Substitutions in a minibinder against a VOC domain-containing protein

Our target was a VOC domain-containing protein from Phyllobacteriaceae.

Target sequence: MHIQFAELPVFDQDRAKAFYTRHFACKVTADEKMGDSGWRWIELKFPDAVTNLHFVRRADDTPGAEPVLVLVDDDVEATIAALKAGGVEIITEPQEAPWQPGRTVAEFRDSEGNRMVIGSQ

Starting binder sequence: MTLREIFERHVSLGLATEGEKRILRTYLEEYERLAREGRAEEAERVRRAFNNAQMLSWAKAKARAEQ

The two are predicted to dock like this:
Amino acid sequence: MHIQFAELPVFDQDRAKAFYTRHFACKVTADEKMGDSGWRWIELKFPDAVTNLHFVRRADDTPGAEPVLVLVDDDVEATIAALKAGGVEIITEPQEAPWQPGRTVAEFRDSEGNRMVIGSQ
Amino acid sequence: MTLREIFERHVSLGLATEGEKRILRTYLEEYERLAREGRAEEAERVRRAFNNAQMLSWAKAKARAEQ
């Protein structure tokens, strides 16, 4: 048993798809029309991940203030440096976790305004 | 640091709500039980879940402080 996908709220599916494929090398594993509304069923896969990222329509007009998902990465500093070079807003620069020596944590804002947390294992 | 020491530091820094403290303690106790029973792979999966819950707790605390 495994979780098939985690849901990410988005305003613009094409913008979000471009963001995650560009900055995280995600592969598009599904992109299918759902009906006449123009909304699509989109799933992306991070390299080597089991669980896909799935876009859902954001119900509110504004992004929530709190983080949506937790990302785990082998080289948080390199990932954040690449995001910054690509023009991505960095909310918290890579830093040692205050509770655990040797663990790196950081935060960025995705194309949809979501607060995203990323950390080393 | 032991996972218990890591937990205590997270709490002492004021990063966790009361509900988050209960969740983190539940993971910590499960980790310690599995480790005592020699179930290393299961214990490591719980430790990873604990670590990820800590990271989320920290990011939520930062978001609240910025409002």

Every structure and every change in binding here was predicted by a computational model, and none was measured.

The p.Ser12Ala/p.Asn52Ala/p.Leu56Arg variant was predicted to leave the binder about as able to bind as before. In the binder's third helix, Arg56 kept leucine's packing against target Pro67 and Val70 and added a hydrogen bond to the Pro67 backbone. But Ala52 only grazed Val70, where asparagine had packed, and contact with target Val117 fell away. Binder position 12 lay outside the interface. Gains and losses may have cancelled, and the starting design stayed.

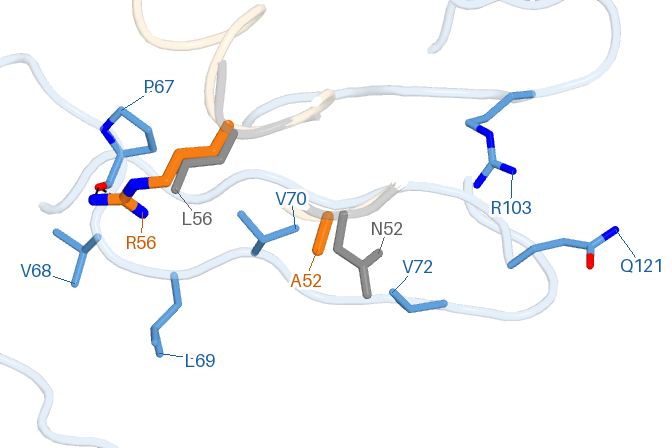
Here are p.Leu56Arg and p.Asn52Ala, old side chains in gray and new in orange, with target residues including Pro67 and Val70 in blue. Dashes in these pictures mark polar contacts in a single prediction; the description keeps to bonds found in a majority of the models.

Judged against the starting design, p.Leu13Ile/p.Leu15Tyr/p.Ala63Leu conferred no real change in predicted binding. Both binder leucines had rested on target Trp99, and their replacements largely let go of it, although Ile13 still met target Pro98. In the third helix, Leu63 touched target Glu66 and Arg115, just as alanine had. None of these substitutions was kept.

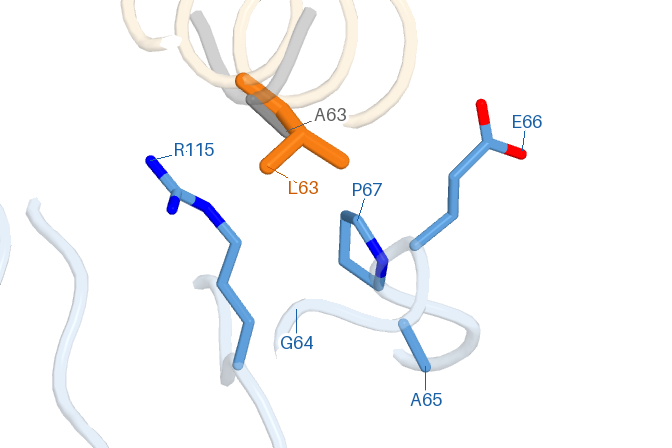
The p.Ala63Leu substitution is shown beside target Ala65, Glu66 and Arg115.

What p.Arg48Thr/p.Glu66Tyr did, basically, was reduce predicted binding, and it was dropped. In the binder's third helix, Arg48 had leaned on target Gln121, and the binder's own Glu66 had formed a salt bridge with target Arg115. The variant could not be placed reliably on the target, so its contacts were unknown. Losing the charge pair was a plausible cause, but we could not separate it from the change at position 48.

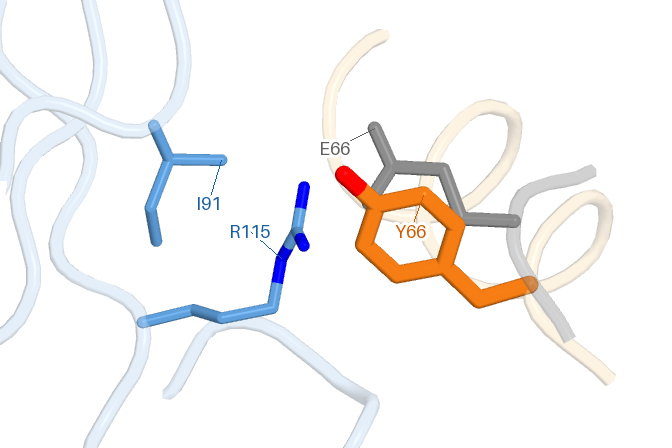
The binder's p.Glu66Tyr appears with target Ile91 and Arg115.

The p.Lys62Arg variant was expected to bind about as well as the starting design. Near the end of the binder's third helix, Lys62 had lain against target Thr92, close to the like charge of target Arg115. Arginine, whose broad guanidinium group can serve several partners, added a hydrogen bond to Thr92 and a salt bridge to target Glu107, while staying near Arg115. Those extra bonds brought no clear benefit, and lysine remained.

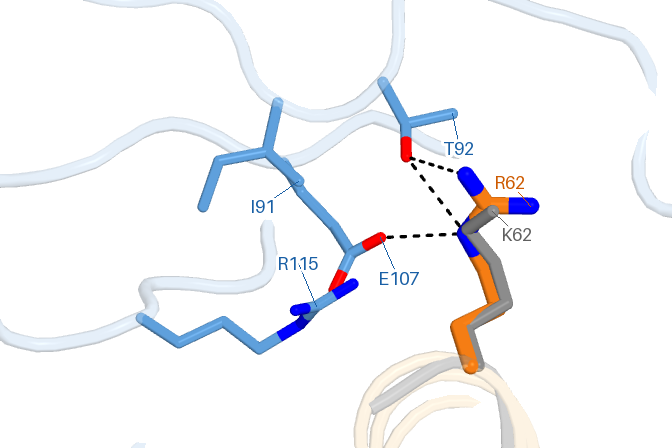
This view shows p.Lys62Arg among target Thr92, Glu107 and Arg115.

Compared with the starting design, p.Asn52Val conferred improved binding in the model. Both side chains packed from the third helix onto target Val70, and a few contacts elsewhere actually disappeared, including a hydrogen bond from the backbone of binder Asn51 to target Arg103. So why the gain? Probably because valine offered that nonpolar spot a better partner than a polar amide did, with more reach than the alanine we saw earlier. This became the best design so far.

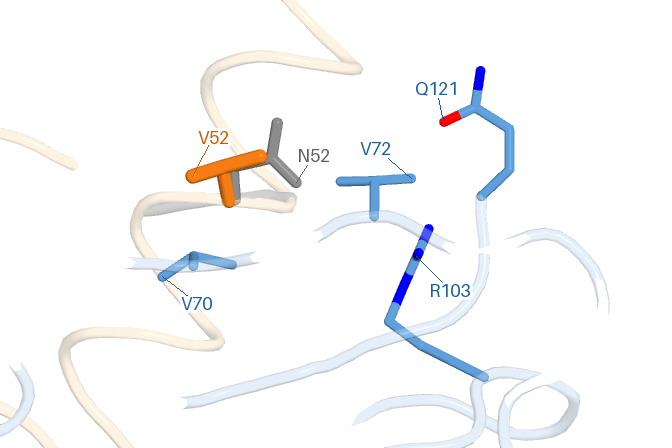
Target Val70, Val72, Arg103 and Gln121 are drawn around p.Asn52Val.

The net effect of p.Glu18Pro/p.Gln54Leu/p.Lys62Arg was to leave computed binding about where it was. Binder Leu54 stayed against target Trp99 but gave up glutamine's hydrogen bond to it. Arg62 again bonded to target Thr92 and Glu107, and position 18, in the binder's second helix, had no lasting contact either way. The design with Val52 alone stayed in place.

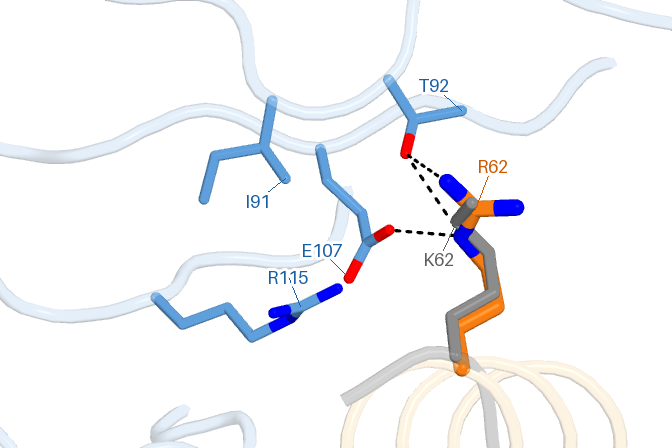
The p.Lys62Arg substitution is seen with target Ile91, Thr92, Glu107 and Arg115.

The p.Ile6Leu/p.Arg47Leu/p.Lys62Glu variant was predicted to leave the binder less able to bind. Binder Leu6 kept isoleucine's contact with target Gln100, and position 47 had no steady partner before or after. Glu62, however, lost lysine's packing on target Thr92 and only brushed target Glu107 and Arg115, while binder Leu15 came off target Trp99. You might expect an acid to suit Arg115, but Glu107 may have repelled it. With three substitutions at once, that remained an inference, and none went forward.

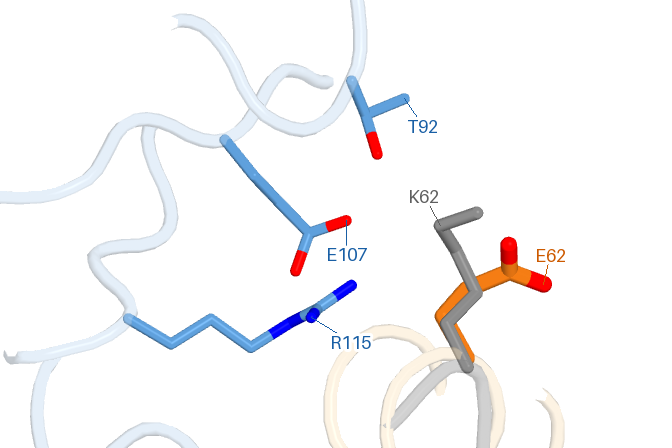
Here p.Lys62Glu is shown near target Thr92, Glu107 and Arg115.

Judged against the best design so far, p.Leu13Val/p.Arg48Tyr/p.Gln67Val conferred greatly diminished binding in the model and was discarded. Leu13, in the binder's first helix, had packed against target Pro98 and Trp99, whereas binder Arg48 and Gln67 had only skimmed target Gln121 and Ala65, respectively. No trustworthy arrangement of the complex emerged. Valine may have been too short at position 13, though this was also the second setback to involve replacing Arg48.

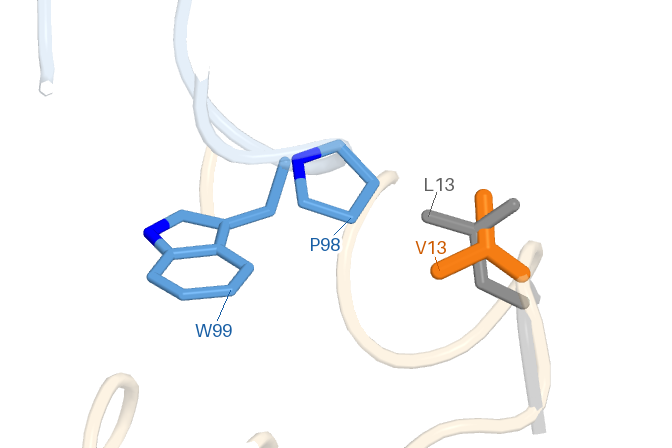
The p.Leu13Val substitution appears beside target Pro98 and Trp99.

What p.Gln54Val/p.Lys62Tyr/p.Glu66Asp did was cut predicted binding sharply, so it was set aside. All three sites lay on the binder's third helix, where Gln54 had hydrogen-bonded to target Trp99, Lys62 had rested on target Thr92, and Glu66 had paired with target Arg115. Valine could not make that hydrogen bond, and aspartate had less reach than glutamate, but the modelled complex was too uncertain to tell us what mattered.

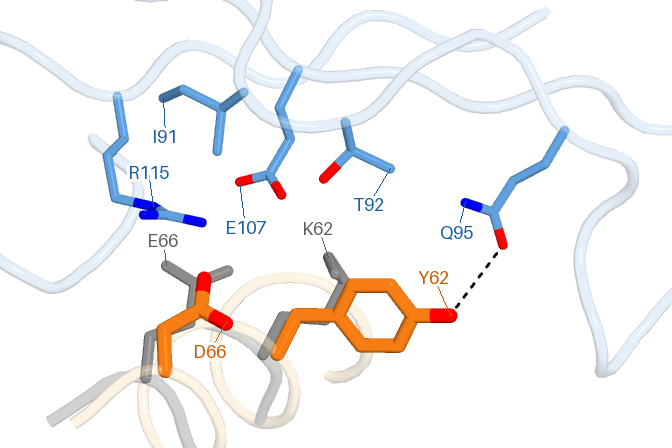
The binder's p.Lys62Tyr and p.Glu66Asp are drawn with target Thr92, Glu107 and Arg115.

The p.Gln54Leu/p.Leu56Arg variant was expected to be about as able to bind as the best design so far. Binder Leu54 again held its place on target Trp99 without the hydrogen bond. Arg56 gained a hydrogen bond to the backbone of target Pro67 but lost leucine's contact with target Val70. It looked like an even trade, and neither substitution was adopted here.

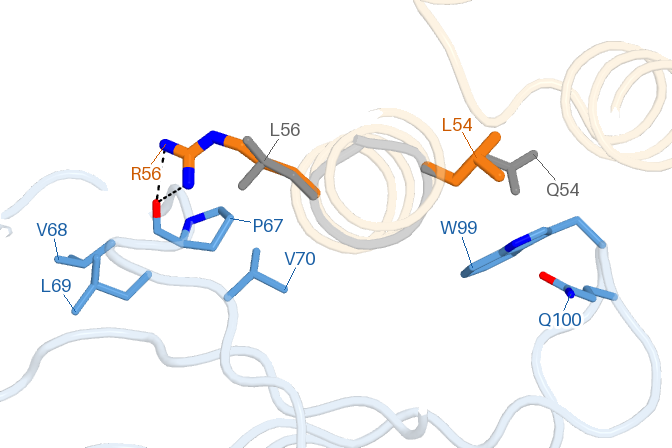
This view shows p.Leu56Arg and p.Gln54Leu with target Pro67, Val70 and Trp99.

Set against the best design so far, p.Lys62Tyr conferred much weaker predicted binding and was rejected. Lysine had packed on target Thr92, whereas with tyrosine the binder found no dependable placement. A rigid aromatic ring probably fitted poorly beside the charges of target Glu107 and Arg115. Notice that this substitution alone was enough for a large loss, so the earlier variant containing it told us little about binder Val54 or Asp66.

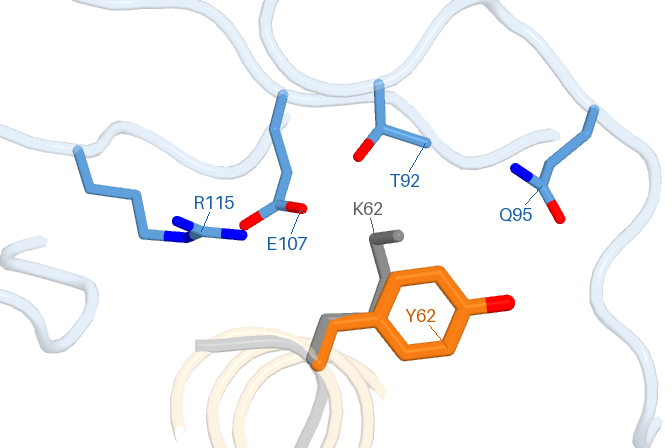
Target Thr92, Gln95, Glu107 and Arg115 are drawn around p.Lys62Tyr.

What p.Gln54Leu/p.Ala63Val did, in short, was boost predicted binding. Binder Ala63 had been touching only target Arg115, and valine reached target Ala65 and Glu66 as well. Leu54 replaced a hydrogen-bonding amide with a nonpolar side chain against target Trp99, and binder Lys62 picked up contact with target Glu107. Since Leu54 had appeared twice without a gain, fuller packing of Val63 against the target loop was a tempting explanation, though neither was tested alone. Both joined Val52 in the best design so far.

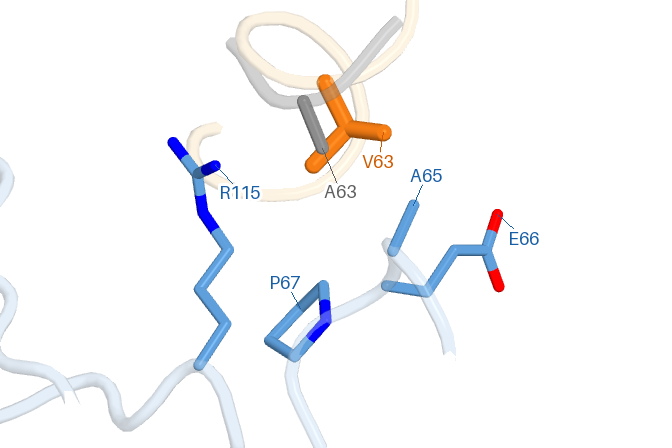
The p.Ala63Val substitution is shown with target Ala65, Glu66, Pro67 and Arg115.

The p.Phe50Leu/p.Leu56Arg/p.Lys62Arg variant was predicted to leave the binder better able to bind, and all three substitutions were carried forward. Where lysine had simply packed, Arg62 made its hydrogen bond to target Thr92 and its salt bridge to target Glu107. Arg56 kept leucine's contact with target Val70 but not with Pro67, and binder position 50 had no steady contact as either residue. Remember that each arginine had already appeared without helping. The gain might have come from Leu50, from the combination, or from the new setting of binder Leu54 and Val63. The contacts did not settle it.

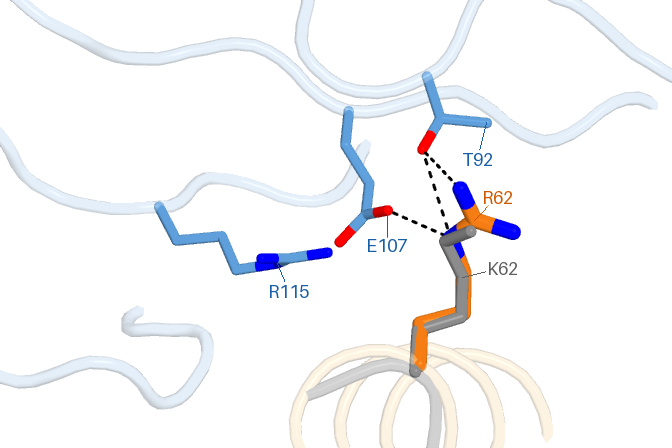
Here p.Lys62Arg appears with target Thr92, Glu107 and Arg115.

Judged against that new best design, p.Thr17Asp/p.Lys21Glu/p.Ile23Val conferred essentially no change in modelled binding. These sites lay in the binder's second helix and the loop before it, and none engaged the target before or after. Extra negative charge there seemed to matter little, and the variant was not kept.

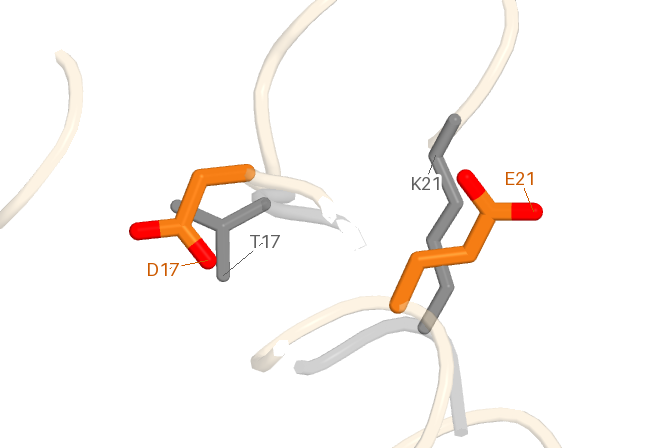
The p.Thr17Asp and p.Lys21Glu substitutions are shown, with no target residue near enough to draw.

The effect of p.Glu37Ala was to leave predicted binding much as it was. Neither side chain at this second-helix site had a steady partner on the target, which probably explained why the charge was dispensable. Glutamate stayed.

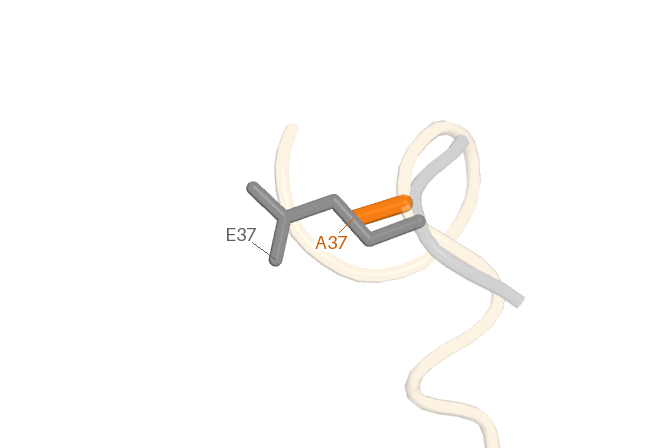
This is p.Glu37Ala, too far from the target for any of its residues to appear.

The p.Glu18Pro variant was computed to bind about as well as the best design so far, and it was not retained. Neither residue held on to the target. Proline often disrupts a helix, but this one sat at the start of the binder's second helix, where its ring is usually easier to accommodate.

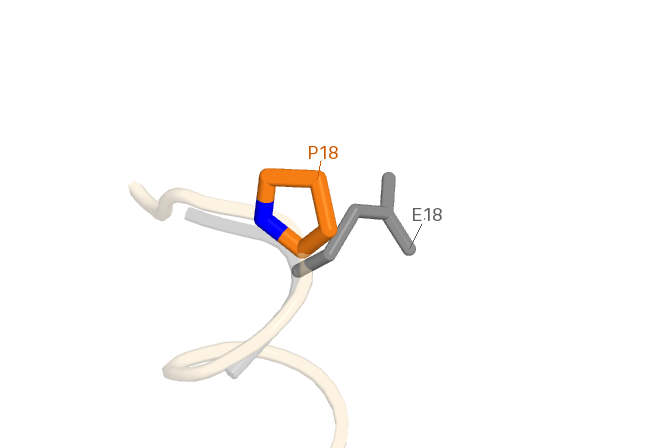
The p.Glu18Pro substitution is shown with no target residue in range.

Compared with the best design so far, p.Thr17Asp conferred no appreciable change in predicted binding. This binder loop position made no lasting contact with the target as threonine or aspartate, in line with the earlier variant that included it. Threonine remained.

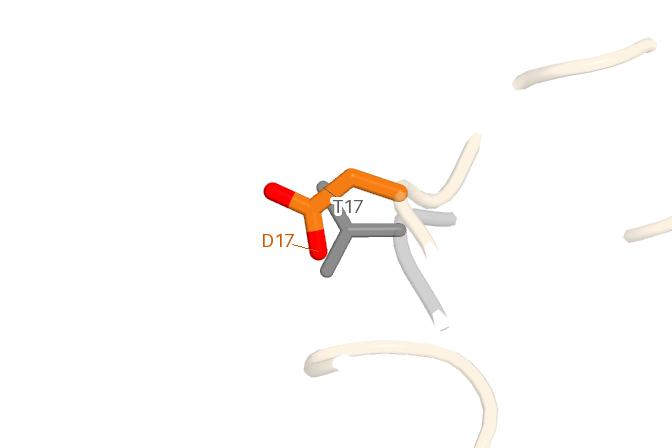
Here is p.Thr17Asp, with no target residue close enough to include.

What p.Met1Leu/p.Met55Gly did was reduce predicted binding severely, and it was discarded. At the binder's tip, Leu1 kept methionine's contact with target Pro101. Binder Met55, though, had reached from the third helix into a patch formed by target Val70, Trp99, Arg103, Val105 and Gly119, and glycine made only glancing contact with target Trp99, Arg103 and Val117. Emptying that patch, and perhaps loosening the helix, was the likelier cause, although the substitutions were not separated.

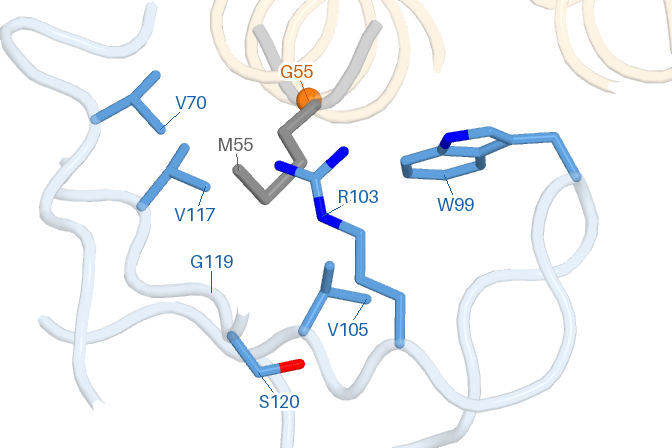
Target Val70, Trp99, Arg103, Val105, Val117 and Gly119 surround p.Met55Gly.

The p.Leu54Met/p.Arg62Gln/p.Val63Thr variant was predicted to leave the binder less able to bind, and it was not kept. Binder Met54 lay on target Trp99 as leucine had. Gln62 lost arginine's hydrogen bond and salt bridge, scarcely reaching target Thr92 and Glu107. Where valine had offered nonpolar packing, Thr63 made hydrogen bonds to target Arg115 and the backbone of target Ala65. Those new bonds apparently did not make up for what was lost, though no single substitution could be blamed.

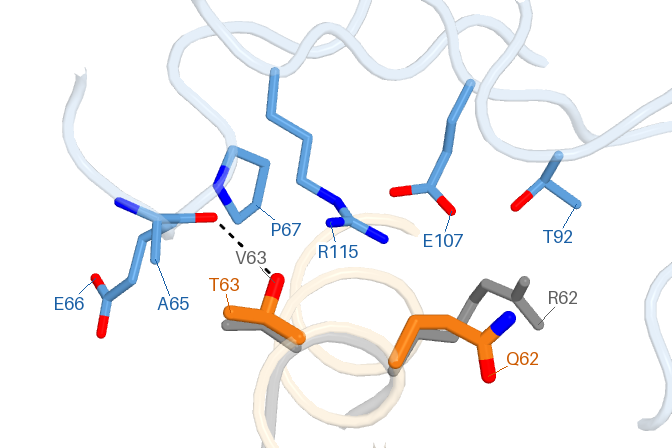
The p.Val63Thr and p.Arg62Gln substitutions appear with target Ala65, Thr92, Glu107 and Arg115.

So the best design overall carried p.Phe50Leu/p.Asn52Val/p.Gln54Leu/p.Leu56Arg/p.Lys62Arg/p.Ala63Val, all in the third helix. It was predicted to bind far better than the starting design, and its interface was modelled with confidence.

Final binder sequence: MTLREIFERHVSLGLATEGEKRILRTYLEEYERLAREGRAEEAERVRRALNVALMRSWAKARVRAEQ

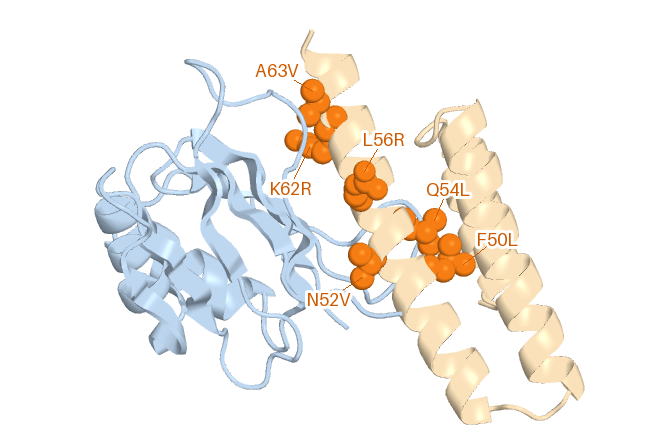
The whole final complex is shown with the target in pale blue, the binder in pale orange, and the side chains that differ from the start as orange spheres.

What, then, did this target want from a binder? The predictions favored a largely nonpolar helix face laid across its strands. At the centre were binder Met55, long and flexible against target Val70 and Val105, and binder Trp58, never varied, against target Thr92, Trp99, Val105 and Glu107. Around them, the preferred design had compact hydrophobic residues: Val52 on target Val70, the only substitution to help on its own, Leu54 on target Trp99, and Val63 by target Ala65. Binder Arg9, His10, Leu13 and Leu15 also gathered around Trp99.

At the charged edge, the predictions favored lysine or arginine at binder position 62, near target Thr92 and Glu107, and the best designs all kept binder Glu66 paired with target Arg115. They argued most directly against tyrosine at 62. Less directly, because other substitutions came along, they argued against glutamate or glutamine there, stripping the side chain from Met55, shortening Leu13, and replacing the binder's Arg48 or Glu66. Substitutions in and just before the second helix made little difference, and an added hydrogen bond was no guarantee of better predicted binding.